User: The target is a DUF3575 domain-containing protein from unclassified Prevotella.

Target sequence: MNIKKFVFVFLLMLLAGANQKVLGQSWTIRTNLAYDAMLIPSLGAEYALSDRHSISLMGTYNRFNSGDKKWKNWSVQPELRLWREAPFMGWFMGINVIGGGFNINNVRIGGLGDKHRQGYMMGTGLSVGYHKMLSTHWNLEFSLGADVLLTSYDRFNVGEYEGHFERGIVLPIGTGISLVYVIY

Starting minibinder: QIKKIAAKIAIQQALPWELLDLNGELDDVEAKKEDKKEKDKKIKKIEKERDEIIAKAIQNQADIAKLIASL

A model of the two together, with the target as the first chain:
């Protein structure tokens, strides 16, 4: 799909959403408190597509500098959710894809050692979760997820290129507790 | 009950860093020119440790699911 077709499809989706005047259609915005506590700011939006389906987009961004240490990453995760009863209440299951990038230098925590790594990742995964209604507009979301990721990165030692690596990994992406605001 | 869920989620959030650490060790082993037998031994040890971490992660996810279901 070329970029003009992608933009056209995206605009059609926005127009479809803008024309929704049906009672029971709603949006949410959310933040994953577990990621936020790990200093990985997160923000998501979700739209009810039907009585049982929703689509979510979650983004994360992280930027740390401490002396020679650098830790930057970002991700975008669209997710299609299937709800047991109705969107934004009770149990759901999800299927997602994720893409992101990273630039990490001299961070010994997390298995990256003191080397410089920069690259990107992509993957797909499944989730399950539960919405507990706190009030008319506020929910807590408890979520469990797992994604299979392919990472592709270059590794440098003191600025000197060491090589290109491709690694697979399974991570519990999307696992957390989120604070959700429901927009009617 | 929410405190228990949060504690187990915190454990789960540390696992990406542990798994990334093991991938870094694999990169180091594969980059070194060593005897094939010695290299394979190191790789097997790292893979065993990774499998143990994944098993703990699976159990922890199941524990979280049970706690959520009890809400």
């Amino acid at each position: 799909m070329n970029i003009k077709k992608f933009v056209f499809v995206f605009l059609l989706m926005l127009l479809a959403g803008a024309n929704q005047k049906v009672l029971g259609q709603s949006w949410t915005i959310r933040t994953n408190l577990a990621y936020d506590a790990m200093l990985i700011p997160s923000l998501g939006a979700e739209y009810a597509l039907s009585d049982r389906h929703s689509i979510s987009l979650m983004g994360t961004y992280n930027r740390f500098n401490s002396g020679d240490k650098k830790w930057k990453n970002w991700s975008v995760q669209p997710e299609l959710r299937l709800w047991r009863e109705a969107p934004f209440m009770g149990w759901f299951m999800g299927i997602n894809v994720i893409g992101g990038g990273f630039n990490i230098n001299n961070v010994r925590i997390g298995g990256l050692g003191d080397k410089h790594r920069q690259g990107y990742m992509m993957g797909t995964g499944l989730s399950v979760g539960y919405h507990k209604m706190l009030s008319t507009h506020w929910n807590l979301e408890f979520s469990l997820g797992a994604d299979v990721l392919l990472t592709s990165y270059d590794r440098f030692n003191v600025g000197e290129y060491e090589g290109h690596f491709e690694r697979g990994i399974v991570l519990p992406i999307g696992t957390g507790i989120s604070l959700v605001y429901v927009i009617y | 009950q929410i405190k228990k869920i949060a504690a187990k989620i915190a454990i789960q959030q540390a696992l990406p860093w542990e798994l990334l650490d093991l991938n870094g060790e694999l990169d180091d082993v594969e980059a070194k020119k060593e005897d094939k037998k010695e290299k394979d031994k190191k790789i097997k040890k790292i893979e065993k440790e990774r499998d143990e971490i994944i098993a703990k992660a699976i159990q922890n996810q199941a524990d979280i699911a049970k706690l959520i279901a009890s809400l």

Reply: All structures and binding outcomes here are computed predictions, not measurements.

User: In the binder, A6 grazes the target's I177, E30 forms a salt bridge with its R167, and I64 rests on its L144. What happens with A6E+E30R+I64F?

Reply: Predicted binding gets weaker, and no reliable pose emerges. Arginine at 30 may repel the target's R167, though the other edits could contribute.

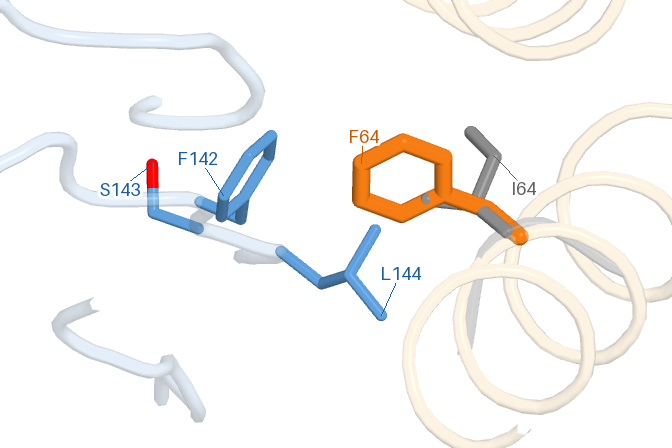
I64F, overlaid on the earlier pose, near target F142 and L144, with the old side chain gray, the new orange and target residues blue. Only one of the repeated predictions is pictured each time, with dashes for its possible hydrogen bonds; a bond that most other predictions lack is treated as absent in the text.

User: Binder D28 makes a salt bridge with target R155. Is D28K likely to reinforce the interaction?

Reply: No, it likely undermines it, leaving the pose uncertain. This lone charge reversal probably turns attraction into repulsion.

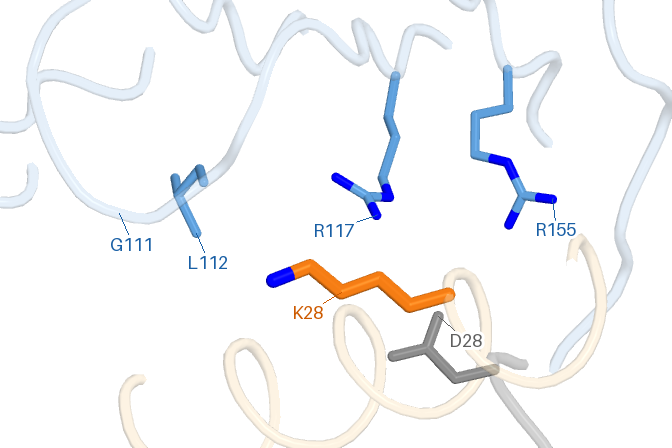
D28K with target R117 and R155.

User: Binder Q13 touches target A34, Y35 and M38 and hydrogen-bonds to the T175 backbone, while binder L71 lies against target F142. Does Q13S+L71Y strengthen binding?

Reply: No, modelled binding weakens, with no dependable placement. Serine may be too short to replace glutamine, or tyrosine may fit poorly.

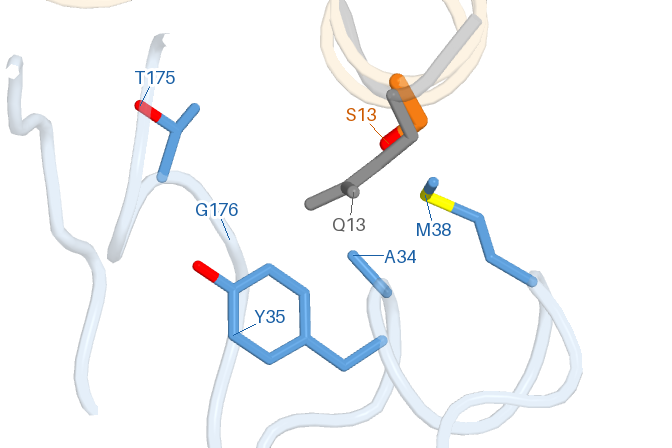
Q13S with target A34, Y35, M38 and T175.

User: Binder L20 and D21 contact target I169 and G111, respectively. Should L20M+D21N keep, gain or lose binding?

Reply: It likely loses binding. Both edits are conservative, and without a trustworthy pose the cause is unclear.

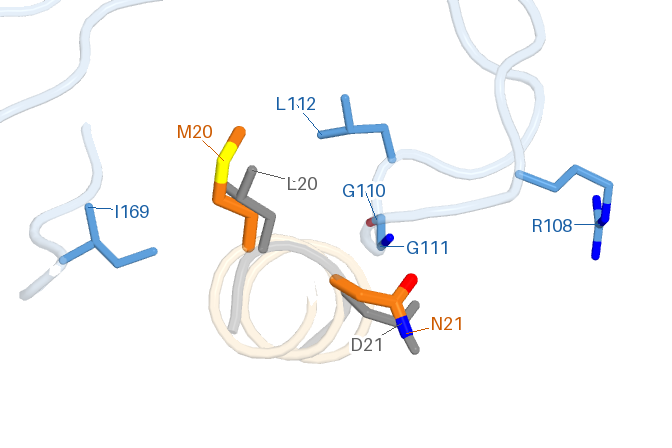
L20M+D21N, overlaid on the earlier pose, near target G111 and I169.

User: Would L20N alone, at that same contact with target I169, count as affinity-maturing?

Reply: No, predicted affinity erodes and the pose is unresolved. A polar amide probably makes a poor partner for the target's nonpolar isoleucine.

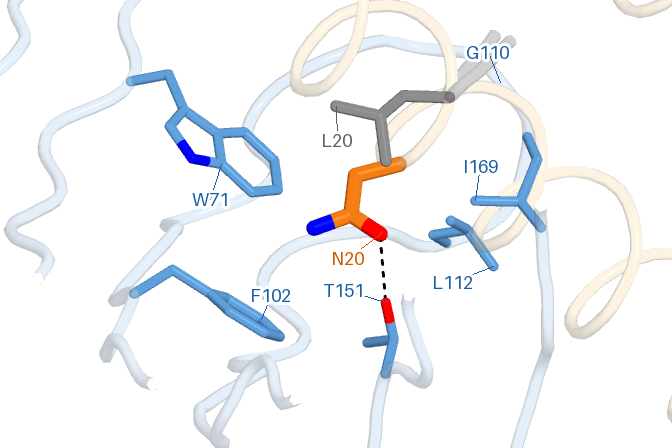
L20N with target L112 and I169.

User: Binder W17 sits against target W71 and G110, and binder A69 just brushes target W91. What happens with W17R+A69E?

Reply: Predicted binding improves, making this the best design so far. R17 meets the target's I109, E69 packs against its W91, and binder I2 picks up its F142. Both new side chains have carbon stretches that may suit nonpolar neighbours, but neither edit can be credited alone.

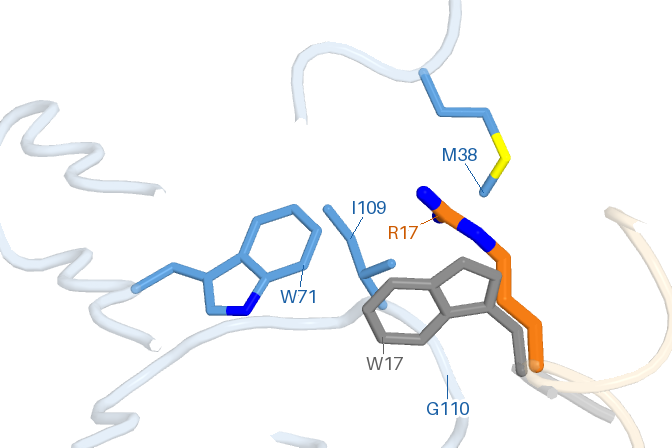
W17R with target W71, I109 and G110.

User: With those kept, binder I9 touches target G176 and I177, Q13 starts out by target M38, and E30 pairs with target R167. Is I9F+Q13V+E30Y likely to reinforce the interaction?

Reply: No, it likely undermines it severely, and no credible pose remains. Crowding at 9, lost hydrogen bonding at 13 and lost charge at 30 are all possible causes.

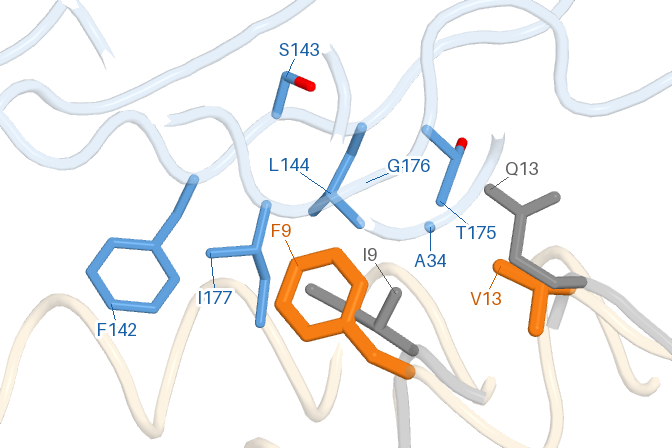
I9F+Q13V with target A34, T175, G176 and I177.

User: Binder L20 leans on target I169, and binder D21 now touches target G110. Does L20S+D21N strengthen binding?

Reply: No, computed binding is much weaker, without a settled pose. Serine presumably gives up leucine's nonpolar packing, echoing L20N, though D21N may add to the loss.

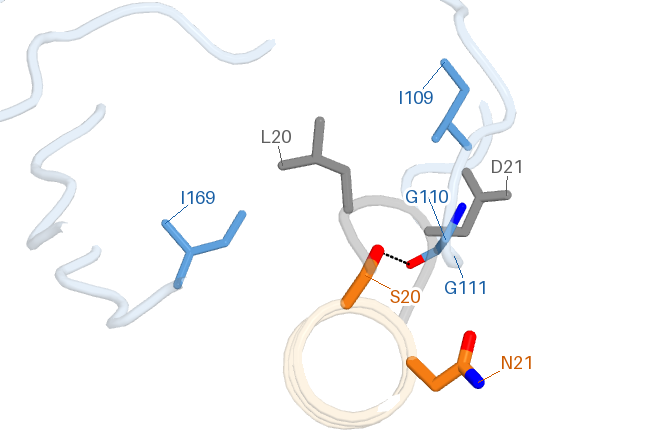
L20S+D21N with target G110 and I169.

User: Binder N23 contacts target R167. Binder Q61, in the second helix, touches target L144 and hydrogen-bonds to T175 and the G145 backbone. Should N23L+Q61S keep, gain or lose binding?

Reply: It likely keeps about the same binding, so the best design so far stands. L23 reaches target I169, while S61 retains L144 but neither hydrogen bond. Binder L19 and L20 lose target I169, and binder Q12 loses target P172. Gains and losses may cancel.

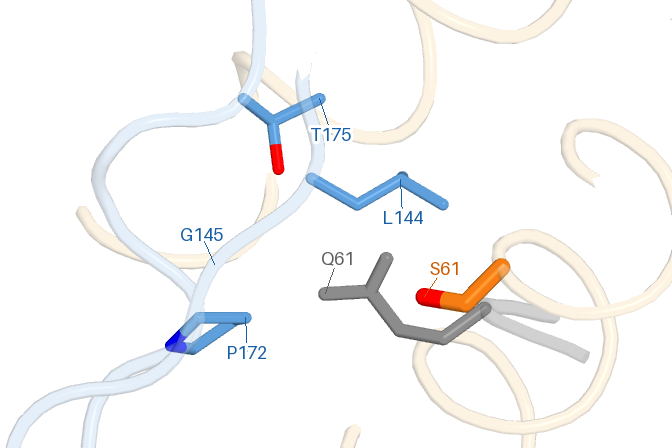
Q61S with target L144, G145 and T175.

User: Binder I9 rests on target G176 and I177. Binder D27 forms salt bridges with target R117 and R167, hydrogen-bonds to Y153 and packs against Y153 and F165. Would I9Y+D27W mature affinity?

Reply: No, predicted affinity drops sharply, with no reliable pose. Tryptophan cannot replace aspartate's charge between the arginines, a plausible cause, although tyrosine could also crowd position 9.

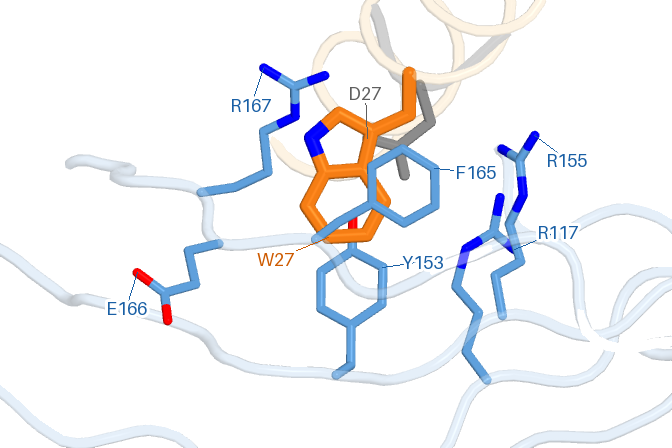
D27W, overlaid on the earlier pose, near target R117, Y153, F165 and R167.

User: Binder E30 pairs with target R167, and binder E69 lies on target W91. What happens with E30Q+E69D?

Reply: Predicted binding gets much weaker, and the placement becomes uncertain. Glutamine keeps the size but removes the charge at 30, while aspartate shortens the reach at 69. Either could matter.

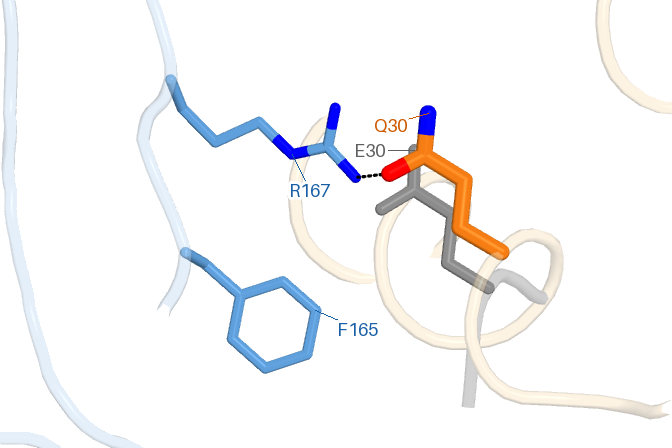
E30Q with target F165 and R167.

User: Binder Q12 touches target P172 and T175, P16 touches target L171 and P172, and N23 touches target R167. Is Q12D+P16S+N23L likely to reinforce the interaction?

Reply: Yes, likely by a large margin, and this becomes the best design so far. D12 and S16 both contact target P172, and L23 spans target R167 and I169. Binder I5 gains target I177, while binder Q13 loses target Y35 and its T175 bond, and binder L19 slips off target I169. Removing proline may relax the first helix, and leucine may suit the nonpolar patch. Neither is isolated, and N23L gave no net gain alongside Q61S.

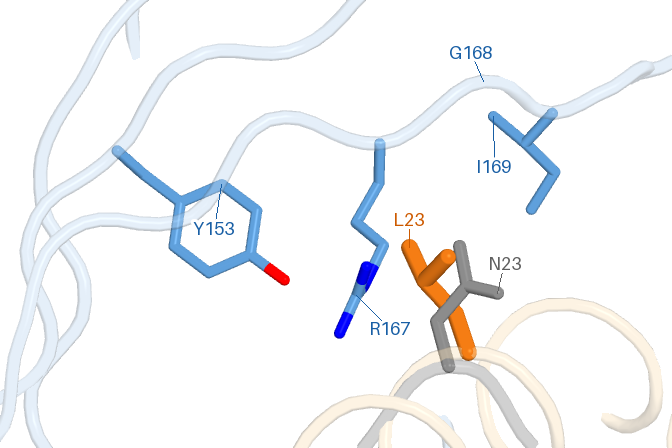
N23L with target R167 and I169.

User: In that design, binder L19 only skims target I169, V170 and L171. Does L19H strengthen binding?

Reply: Yes, modelled binding strengthens, so L19H joins the best design so far. H19 packs against target I169 and hydrogen-bonds to the V170 backbone. Binder R17 gains contact with target I109, while binder L26 loses a backbone hydrogen bond to target R167. Histidine probably helps by combining packing with a polar bond that leucine's side chain cannot make.

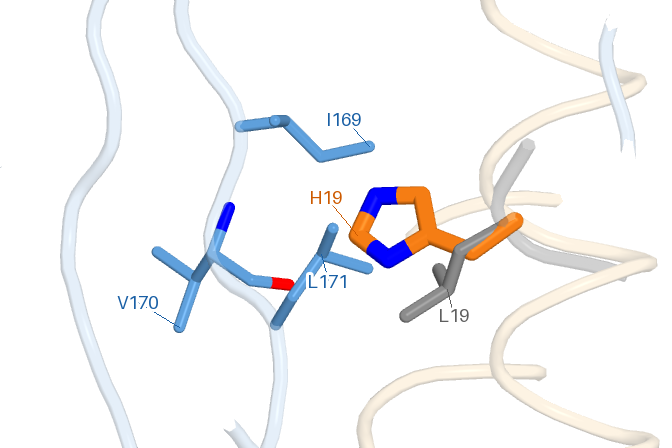
L19H with target I169, V170 and L171.

User: Binder R17 now touches target I109 and G110 and bonds to the I109 backbone, H19 holds target I169 and V170, and E69 rests on target W91. Should R17W+H19L+E69A keep, gain or lose binding?

Reply: It likely loses a great deal. W17 meets target M38 and G110, L19 hardly reaches the target, and A69 still touches its W91. Binder D21 gains target G111, but binder L20 loses target L171. Both hydrogen bonds to the target's backbone disappear, which may explain the drop.

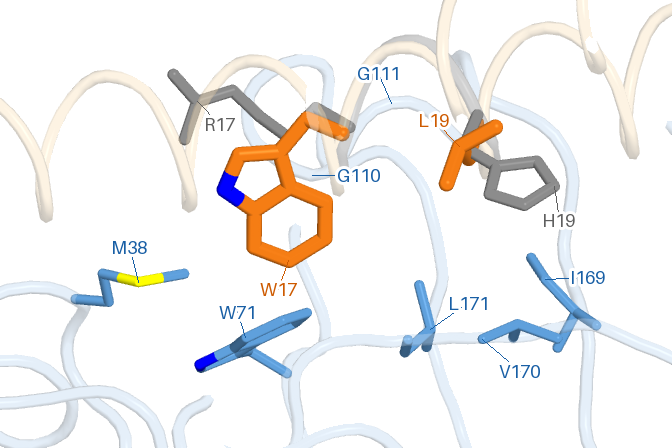
R17W+H19L with target M38, G110, I169 and V170.

User: Binder D12 contacts target P172, H19 bonds to target V170, and L23 lies against target L112 and R167. Would D12N+H19I+L23A mature affinity?

Reply: No, expected affinity erodes badly. N12 adds target T175 and a hydrogen bond to the P172 backbone, I19 moves to target L171, and A23 touches only target I169. Binder A31 gains target F165, but binder L20 loses target L112 and I169, and binder I5 loses target I177. Losing histidine's bond and the leucines' packing probably outweighs the additions.

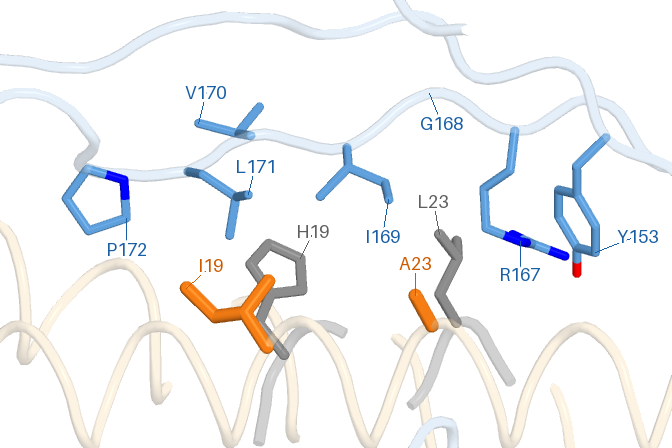
H19I+L23A with target R167, I169, V170 and L171.

User: Binder H19 bonds to target V170, D27 pairs with target R117 and R167, and E30 also pairs with R167. What happens with H19Y+D27W+E30W?

Reply: Predicted binding gets far weaker, with no dependable pose. Replacing both acids with bulky rings probably breaks the hold on the arginines, and H19Y may contribute.

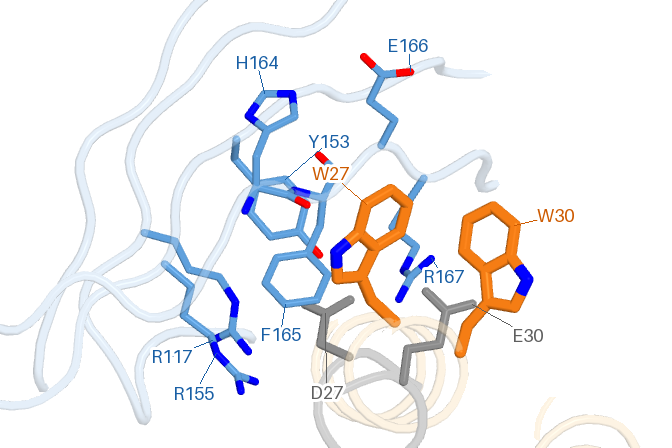
D27W+E30W, overlaid on the earlier pose, near target R117, Y153 and R167.

User: Which design is best overall?

Reply: The one carrying Q12D+P16S+W17R+L19H+N23L+A69E. It is predicted to bind far better than the start, with a confidently modelled interface.

Its sequence: QIKKIAAKIAIDQALSREHLDLLGELDDVEAKKEDKKEKDKKIKKIEKERDEIIAKAIQNQADIAKLIESL

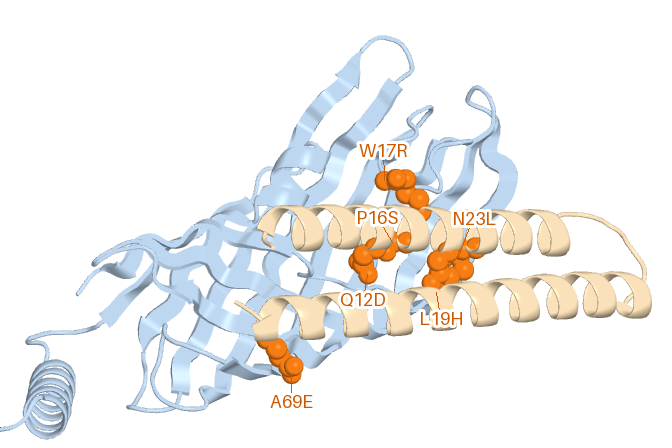
The whole final complex, with the target pale blue, the binder pale orange and side chains changed from the start as orange spheres.

User: What does this target want from a binder?

Reply: The predictions favor acidic binder residues at 27, 28 and 30, facing the target's R117, R155 and R167, though only 28 is tested alone. They favor leucine at 20 against the target's L112, I169 and L171, and histidine at 19 to bond to its V170 backbone. With support only from combined edits, they also favor D12 and S16 beside target P172, R17 by target I109, L23 by target L112, and E69 on target W91.

In the model, nonpolar binder residues I2, I5, I9, I64, I68 and L71 cover the target's surface around F142, L144 and I177, while binder Q13 and Q61 add hydrogen bonds.

The predictions argue against reversing or removing the acidic charges, putting polar residues at 20, or returning to leucine at 19. Aromatic rings at 9 also look risky, though they only appear alongside other edits.